Substitutions in a minibinder against a Eubacteriales Ig-like domain

The target, an Ig-like domain-containing protein from Eubacteriales (possibly one domain of it): MPPLSVDRNPQDSEAPKTQPPNFLPDKDKAHALGFTKTPGTNLVSSTTVVPCQNKLTYIWFNSGRTLWAKPIQINQNNIVCWVWINSKWISQTINLKDIDTFICEWF

The starting minibinder, 67 residues long: GEEEEDDEEDERLFQKMMRSFAKGLRDFYEQNGLEADPEEVQAQYDEQRPHAREFVKEIRRQRRKKS

Predicted structure:
């Protein structure tokens, strides 16, 4: 077990208290809102994720995998998230290069 | 009128969204130890502005269906 990190998450260190919705968000709406890869590239930009910081977010990966997450810290190449897996919120780091599309409430 | 009130509410929501983005962008630069190049910051705003406008249009569409 790693020791307590000196890199304490400055935004939010607590897991979400509620489970995510049972419905699936609309991927076409996510594209219309610009929550996808930057035009002319094959990558989601870290700044494109900024509106979703500390917000419930649904993510479609390039692999076809999907999940609910809550981005906590946005880094240049990855995001530190709470991720809903096996009926638990688990802390994970998600590489931006793996993301196809995502959607959250902007405010 | 009602149309004028909707336009003012839409603009208020849009400005709130853009202010939220501005704060998040500032936090992003700070958290990553980056200096905010004004030209890059402006480019980020220009990129996000039409998406915020689109979001506001969708909210307005949903309100009309509920009325």
């Amino acid at each position: 077990m790693p020791p307590l990190s000196v890199d304490r998450n400055p935004q939010d260190s607590e897991a979400p208290k509620t489970q995510p919705p049972n419905f699936l968000p609309d991927k076409d709406k996510a594209h219309a809102l610009g929550f996808t890869k930057t035009p002319g590239t094959n990558l989601v930009s870290s700044t494109t994720v900024v509106p979703c910081q500390n917000k419930l977010t649904y993510i479609w990966f390039n692999s076809g995998r999907t999940l609910w997450a809550k981005p906590i810290q946005i880094n240049q190449n990855n995001i530190v998230c709470w991720v809903w897996i096996n009926s638990k919120w688990i802390s994970q780091t998600i590489n931006l290069k793996d993301i196809d599309t995502f959607i959250c409430e902007w405010f | 009128g009602e149309e004028e009130e909707d336009d003012e509410e839409d603009e208020r929501l849009f400005q709130k969204m853009m202010r939220s983005f501005a704060k998040g962008l500032r936090d992003f630069y700070e958290q990553n130890g980056l200096e905010a190049d004004p030209e890059e910051v402006q480019a980020q705003y220009d990129e996000q502005r039409p998406h915020a406008r689109e979001f506001v249009k969708e909210i307005r569409r949903q309100r009309r269906k509920k009325s």

The site on the target ran from Ile74 and Gln76, across a helical stretch bearing Ser46, Thr47, Val50 and Pro51, to the C-terminal Glu105, Trp106 and Phe107 and the nearby Lys29 and Leu33. The binder faced it with two helices joined by a loop. Every structure here, and every gain, loss or lack of change, is a computational estimate rather than a measurement. Each variant was built from, and compared with, the incumbent, the best design up to that point.

1. The first variant was Q31E/H51I. Binder Gln31 only grazed the target, while His51 hydrogen-bonded to the backbone of target Leu33 and lay against Leu33, Gly34 and Trp106. The modelled interaction became much weaker, with no reliable binding pose. Isoleucine has no side-chain hydrogen-bonding group, which may have mattered, but the new charge at 31 could also have contributed.

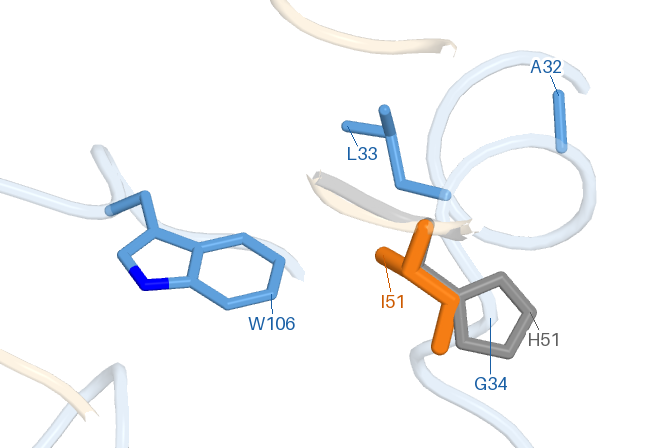
H51I overlaid on the earlier pose near target Leu33, Gly34 and Trp106, with the old side chain gray, the new one orange and target residues blue. Each close-up shows one of several predicted models, with close polar atoms joined by dashes; the text goes by what most predictions agree on, which may be fewer bonds.

2. F28H changed a phenylalanine on the first helix that rested on target Ser46, Thr47 and Ile74. This greatly weakened the modelled interaction, and the binder could not be placed with confidence. A smaller, more polar ring probably covered this patch poorly.

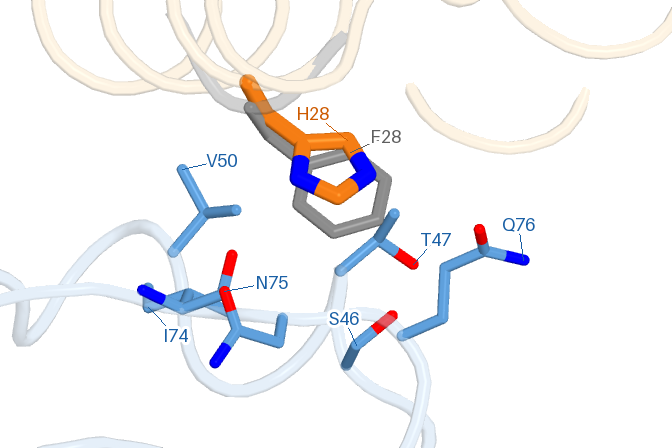
F28H overlaid on the earlier pose, with target Ser46, Thr47 and Ile74.

3. In L13F/Q48V, the outgoing leucine had touched target Phe107 and the glutamine target Trp106. The modelled interaction came out far weaker and the pose uncertain. A bulky ring at 13 may have crowded the target's C-terminus, or the short, branched valine may have suited the second helix badly; the two were not separated.

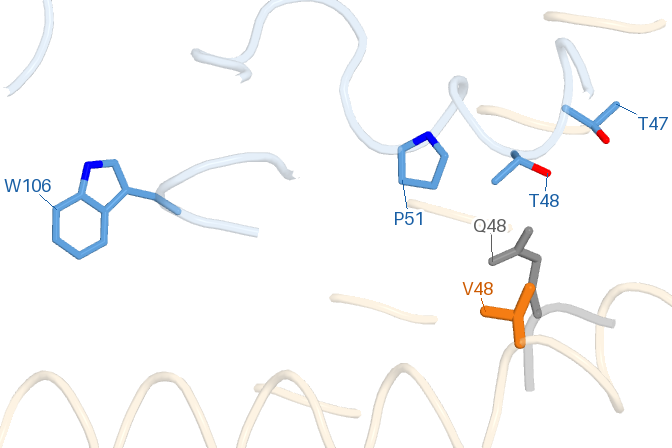
Q48V with target Thr47, Thr48, Pro51 and Trp106.

4. I59Y replaced an isoleucine on the second helix that just brushed target Phe107. The modelled interaction weakened. Tyr59 did pack against Phe107, so the contacts do not explain the loss, and an added aromatic contact was no guarantee of a gain.

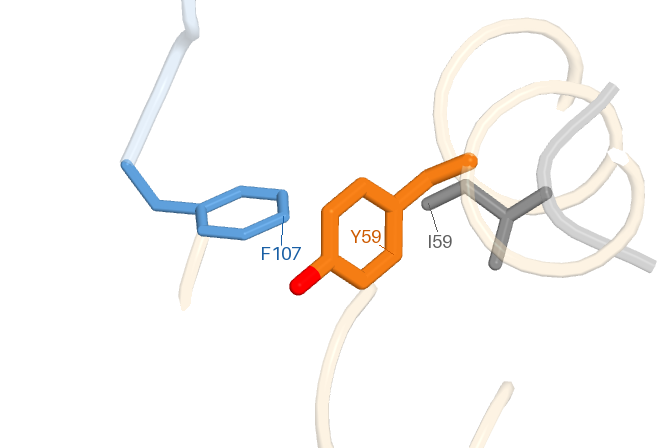
I59Y beside target Phe107.

5. L13V/F21Y altered two residues on the first helix, Leu13 against target Phe107 and Phe21 against target Val50 and Pro51. The modelled interaction grew stronger, and this variant became the incumbent. Tyr21 kept the ring's packing, reached target Trp106 and hydrogen-bonded to the backbone of target Thr47. Val13 made no consistent contact, and binder Phe55 lost its contact with Phe107. A hydroxyl satisfying a backbone group beside a hydrophobic patch is an attractive explanation, though neither substitution was tested alone.

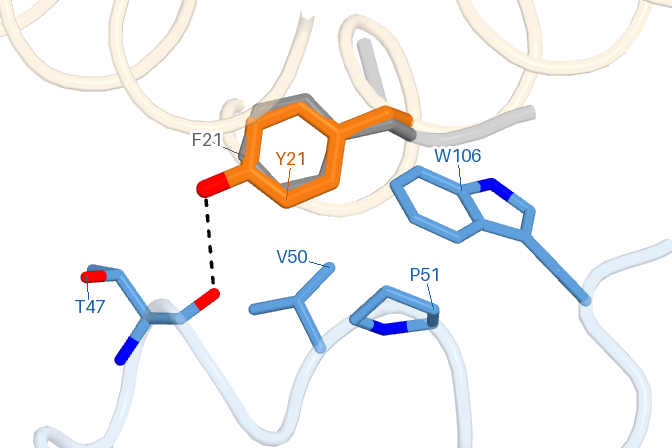
F21Y with target Thr47, Val50, Pro51 and Trp106.

6. Y21W/A52S exchanged that tyrosine, with its bond to target Thr47, along with an alanine that sat against target Trp106. A much weaker modelled interaction followed, without a credible pose. Tryptophan is bulkier and lacks the hydroxyl, while serine brings polarity to a nonpolar contact, so either could have been responsible.

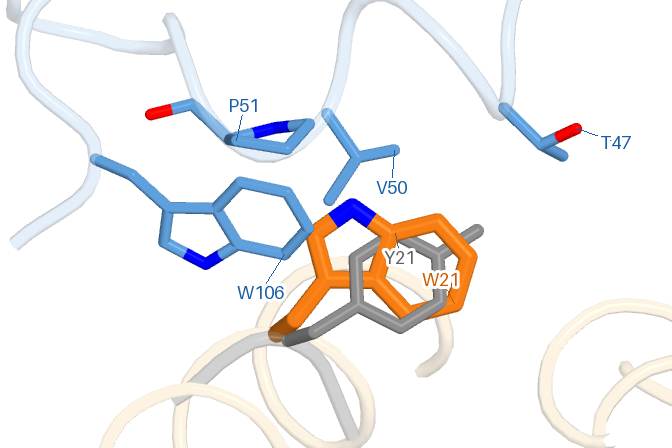
Y21W overlaid on the earlier pose, with target Thr47, Val50, Pro51 and Trp106.

7. F55R acted on the second helix, where the phenylalanine lay among target Leu33, Phe35, Glu105 and Trp106. It strengthened the modelled interaction and was carried forward. Arg55 still packed against Leu33, Phe35 and Trp106, and added a hydrogen bond to the Leu33 backbone. Binder Glu58 gained contact with Trp106, while binder His51 stopped packing on Leu33. Arginine probably suited this mixed surface by combining a long aliphatic stem with a hydrogen-bonding tip, positively charged near the target's acidic C-terminus.

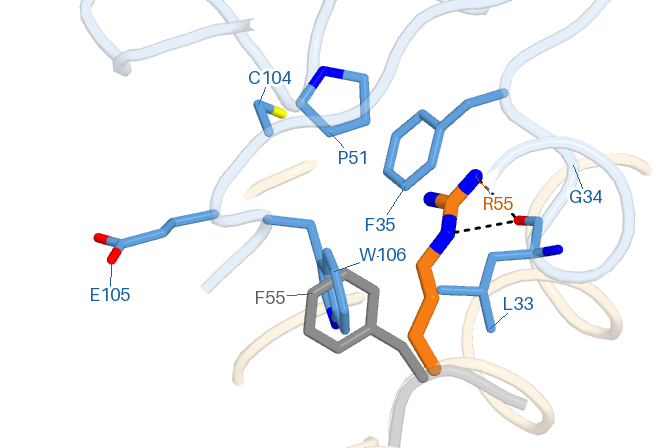
F55R among target Leu33, Phe35, Glu105 and Trp106.

8. N32D/R55S replaced that arginine and also Asn32, which hydrogen-bonded to the backbone of target Ile74 and touched target Asn75. The modelled interaction was far weaker, and no dependable pose emerged. Aspartate cannot donate a hydrogen bond as the amide can, and serine lacks arginine's reach, so both ends of the interface may have suffered.

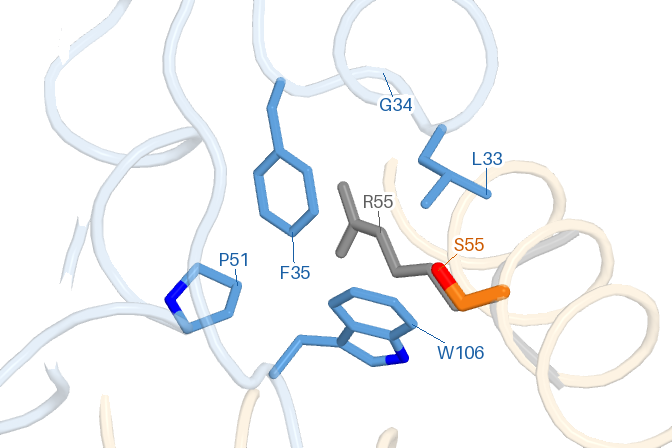
R55S overlaid on the earlier pose, with target Leu33, Phe35 and Trp106.

9. Q44G removed a side chain on the second helix that, in the incumbent, made only glancing contact with target Thr47. The modelled interaction weakened sharply, leaving the pose unresolved. So small a contact hardly accounts for this; glycine may have destabilized the helix.

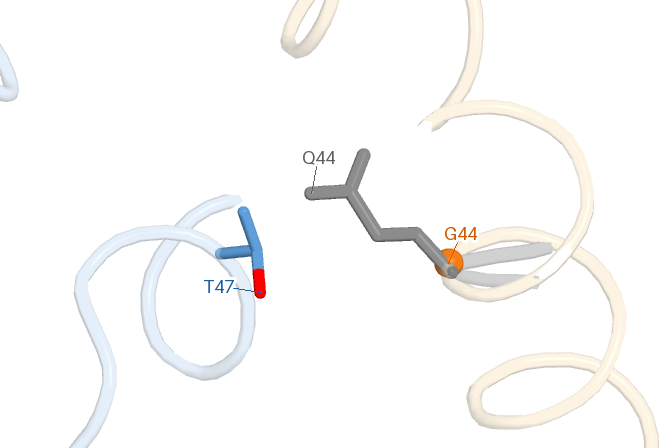
Q44G beside target Thr47.

10. F28I/E58I changed the ring covering target Ser46, Thr47, Ile74 and Gln76, and a glutamate that formed a salt bridge with target Lys29 and touched Leu33 and Trp106. The result was a much weaker modelled interaction with no trustworthy pose. As with histidine earlier, position 28 may have missed the broad phenyl ring, but the loss of the charge at 58 confounds that reading.

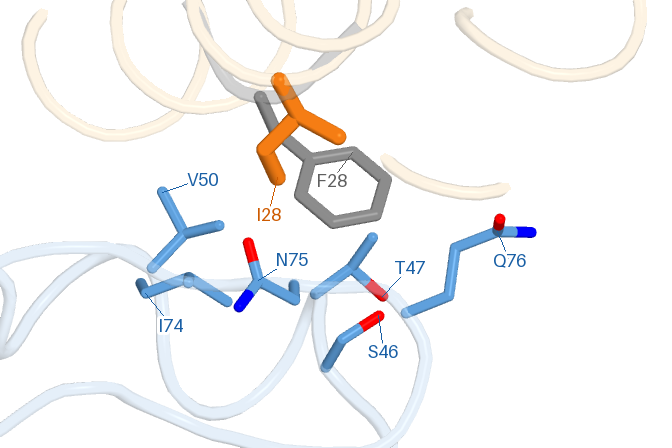
F28I overlaid on the earlier pose, with target Ser46, Thr47, Ile74 and Gln76.

11. Q62E came late in the second helix, at a glutamine with no regular target contact. The modelled interaction became stronger, making this the incumbent. Glu62 had no regular contact either, but the pattern nearby shifted. Binder Arg55 formed a salt bridge with target Glu105, giving up its bond to Leu33 and its contact with Phe35. Binder His51 and Ala52 packed against target Leu33 and Trp106 respectively, and binder Glu58 left Trp106. The benefit was presumably indirect, perhaps electrostatic.

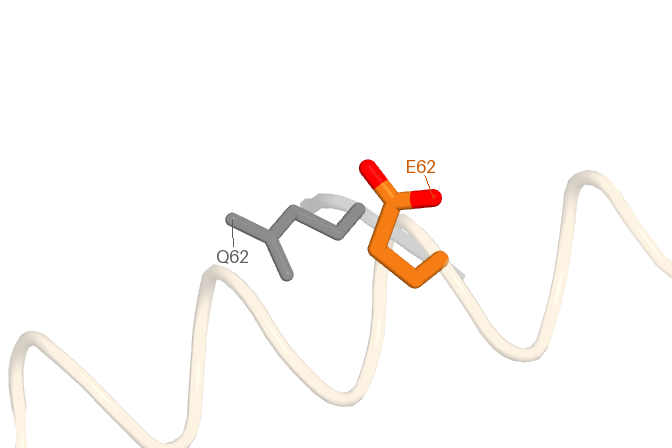
Q62E, with no target residue close enough to be drawn.

12. L34S altered the binder's loop, where the leucine leaned on target Gln76. The modelled interaction became far weaker, and the binder had no well-defined placement. Serine was probably too small and polar to preserve that packing, or to support the turn between the helices.

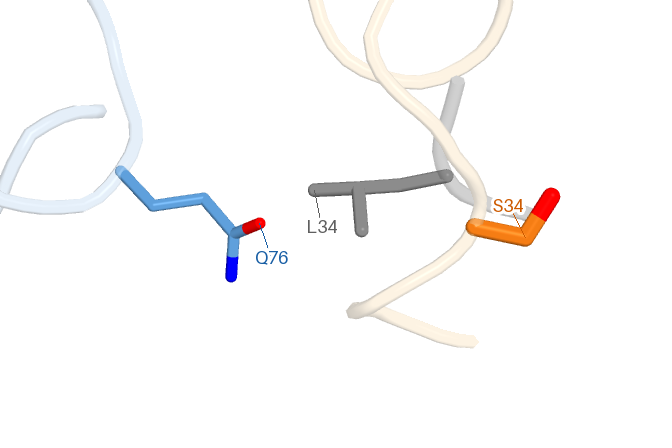
L34S overlaid on the earlier pose, beside target Gln76.

13. R55Y replaced the arginine, which now paired with target Glu105, packed on Trp106 and hydrogen-bonded to its backbone. The modelled interaction weakened greatly. Yet Tyr55 kept the backbone bond and packed against target Leu33, Glu105 and Trp106. Elsewhere, binder Met17 and Gln44 gained hydrogen bonds to target Trp106 and Thr47, and Tyr21 regained Trp106, while Asn32 lost contact with target Asn75. The missing salt bridge is the likeliest cause, consistent with arginine also having outdone phenylalanine here.

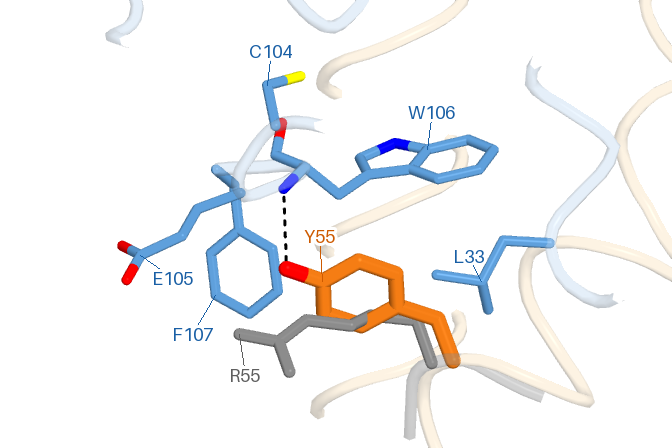
R55Y with target Leu33, Glu105, Trp106 and Phe107.

14. D27Q neutralized an aspartate on the first helix that had no lasting contact with the target. It left the modelled interaction much weaker. Gln27 merely skimmed target Gln53, and the contacts offer no explanation for so large a loss.

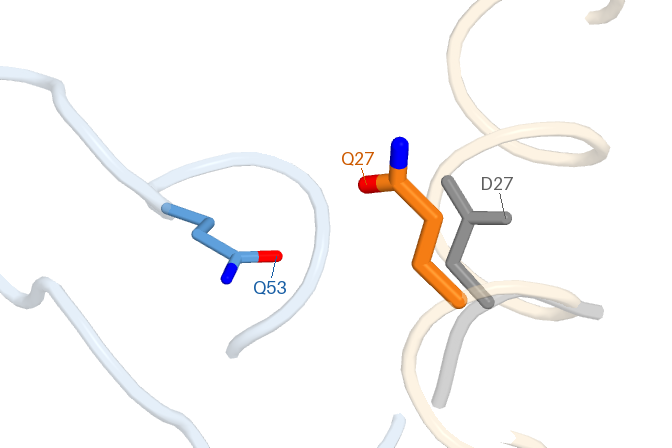
D27Q near target Gln53.

15. L25I swapped a leucine on the first helix, packed against target Thr47, for its isomer. The modelled interaction was again far weaker, with no convincing pose. Since size and hydrophobicity were preserved, shape was the probable issue: isoleucine branches closer to the backbone and packs differently within a helix.

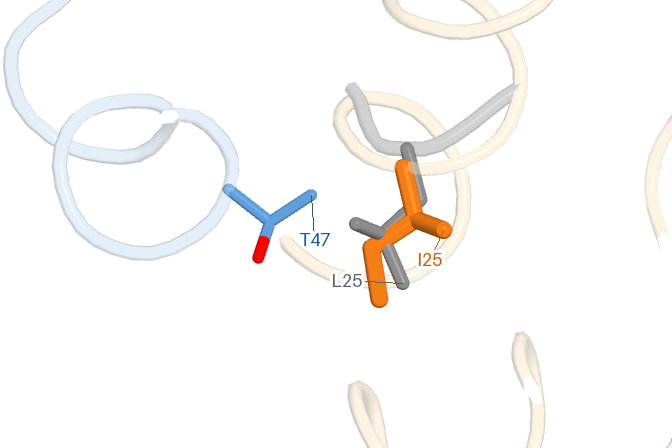
L25I overlaid on the earlier pose, beside target Thr47.

16. E30R/P50A changed one residue in each helix, neither in steady contact with the target. The modelled interaction weakened markedly and no firm pose was found. Direct contacts cannot explain it, though the charge reversal or the loss of proline might have altered how the binder held its helices.

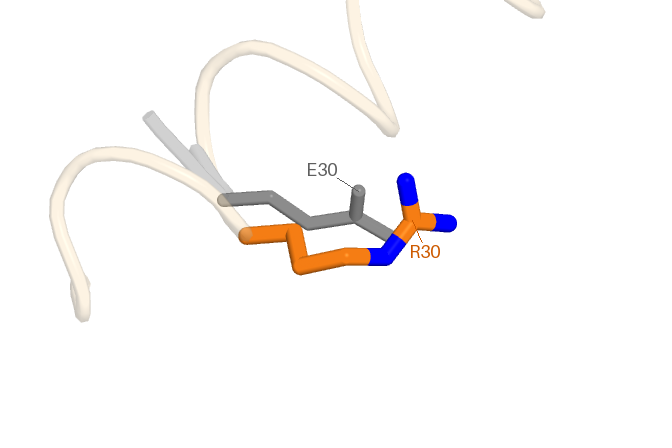
E30R overlaid on the earlier pose, with no target residue close enough to be drawn.

The best design was variant 11, carrying L13V/F21Y/F55R/Q62E. Its modelled interaction was much stronger than that of the starting design, and its interface was predicted with confidence.

Its sequence: GEEEEDDEEDERVFQKMMRSYAKGLRDFYEQNGLEADPEEVQAQYDEQRPHARERVKEIRRERRKKS

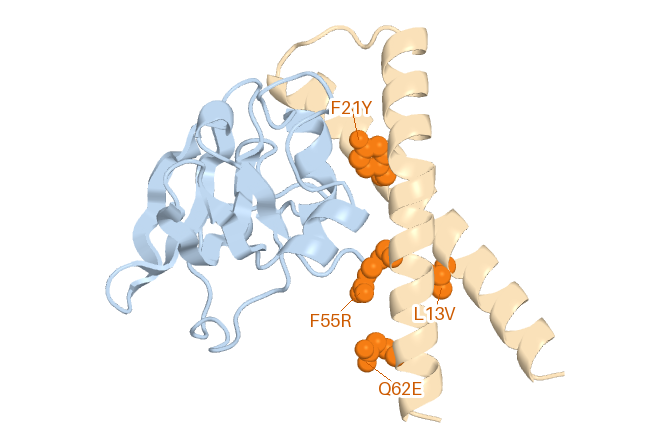
The whole final complex, with the target pale blue, the binder pale orange and side chains that differ from the start as orange spheres.

For this target, the predictions favored a well-fitted, largely nonpolar face on the binder's first helix: Phe28 over target Ser46, Thr47 and Ile74, Leu25 on Thr47, and Tyr21 on Val50 and Pro51 with a hydrogen bond to the Thr47 backbone. At one end, the binder's Asn32 amide bonded to the target's Ile74 backbone and binder Leu34 covered target Gln76. At the other, binder Val13, Lys16 and Met17 met target Phe107 in the final model, and Met17 and the small Ala52 met target Trp106.

On the second helix they favored polar side chains that could also pack, with His51 against target Leu33 and Gly34, and complementary charges, with Arg55 for target Glu105 and Glu58 for target Lys29. Of these, only Arg55 was supported by single substitutions. Acidic residues were also preferred to glutamine at binder positions 27 and 62, despite making no steady contact. The predictions argued against aromatic rings at 55, tyrosine at 59, histidine at 28, isoleucine at 25, serine at 34 and glycine at 44, and against assuming that more contacts make a better design.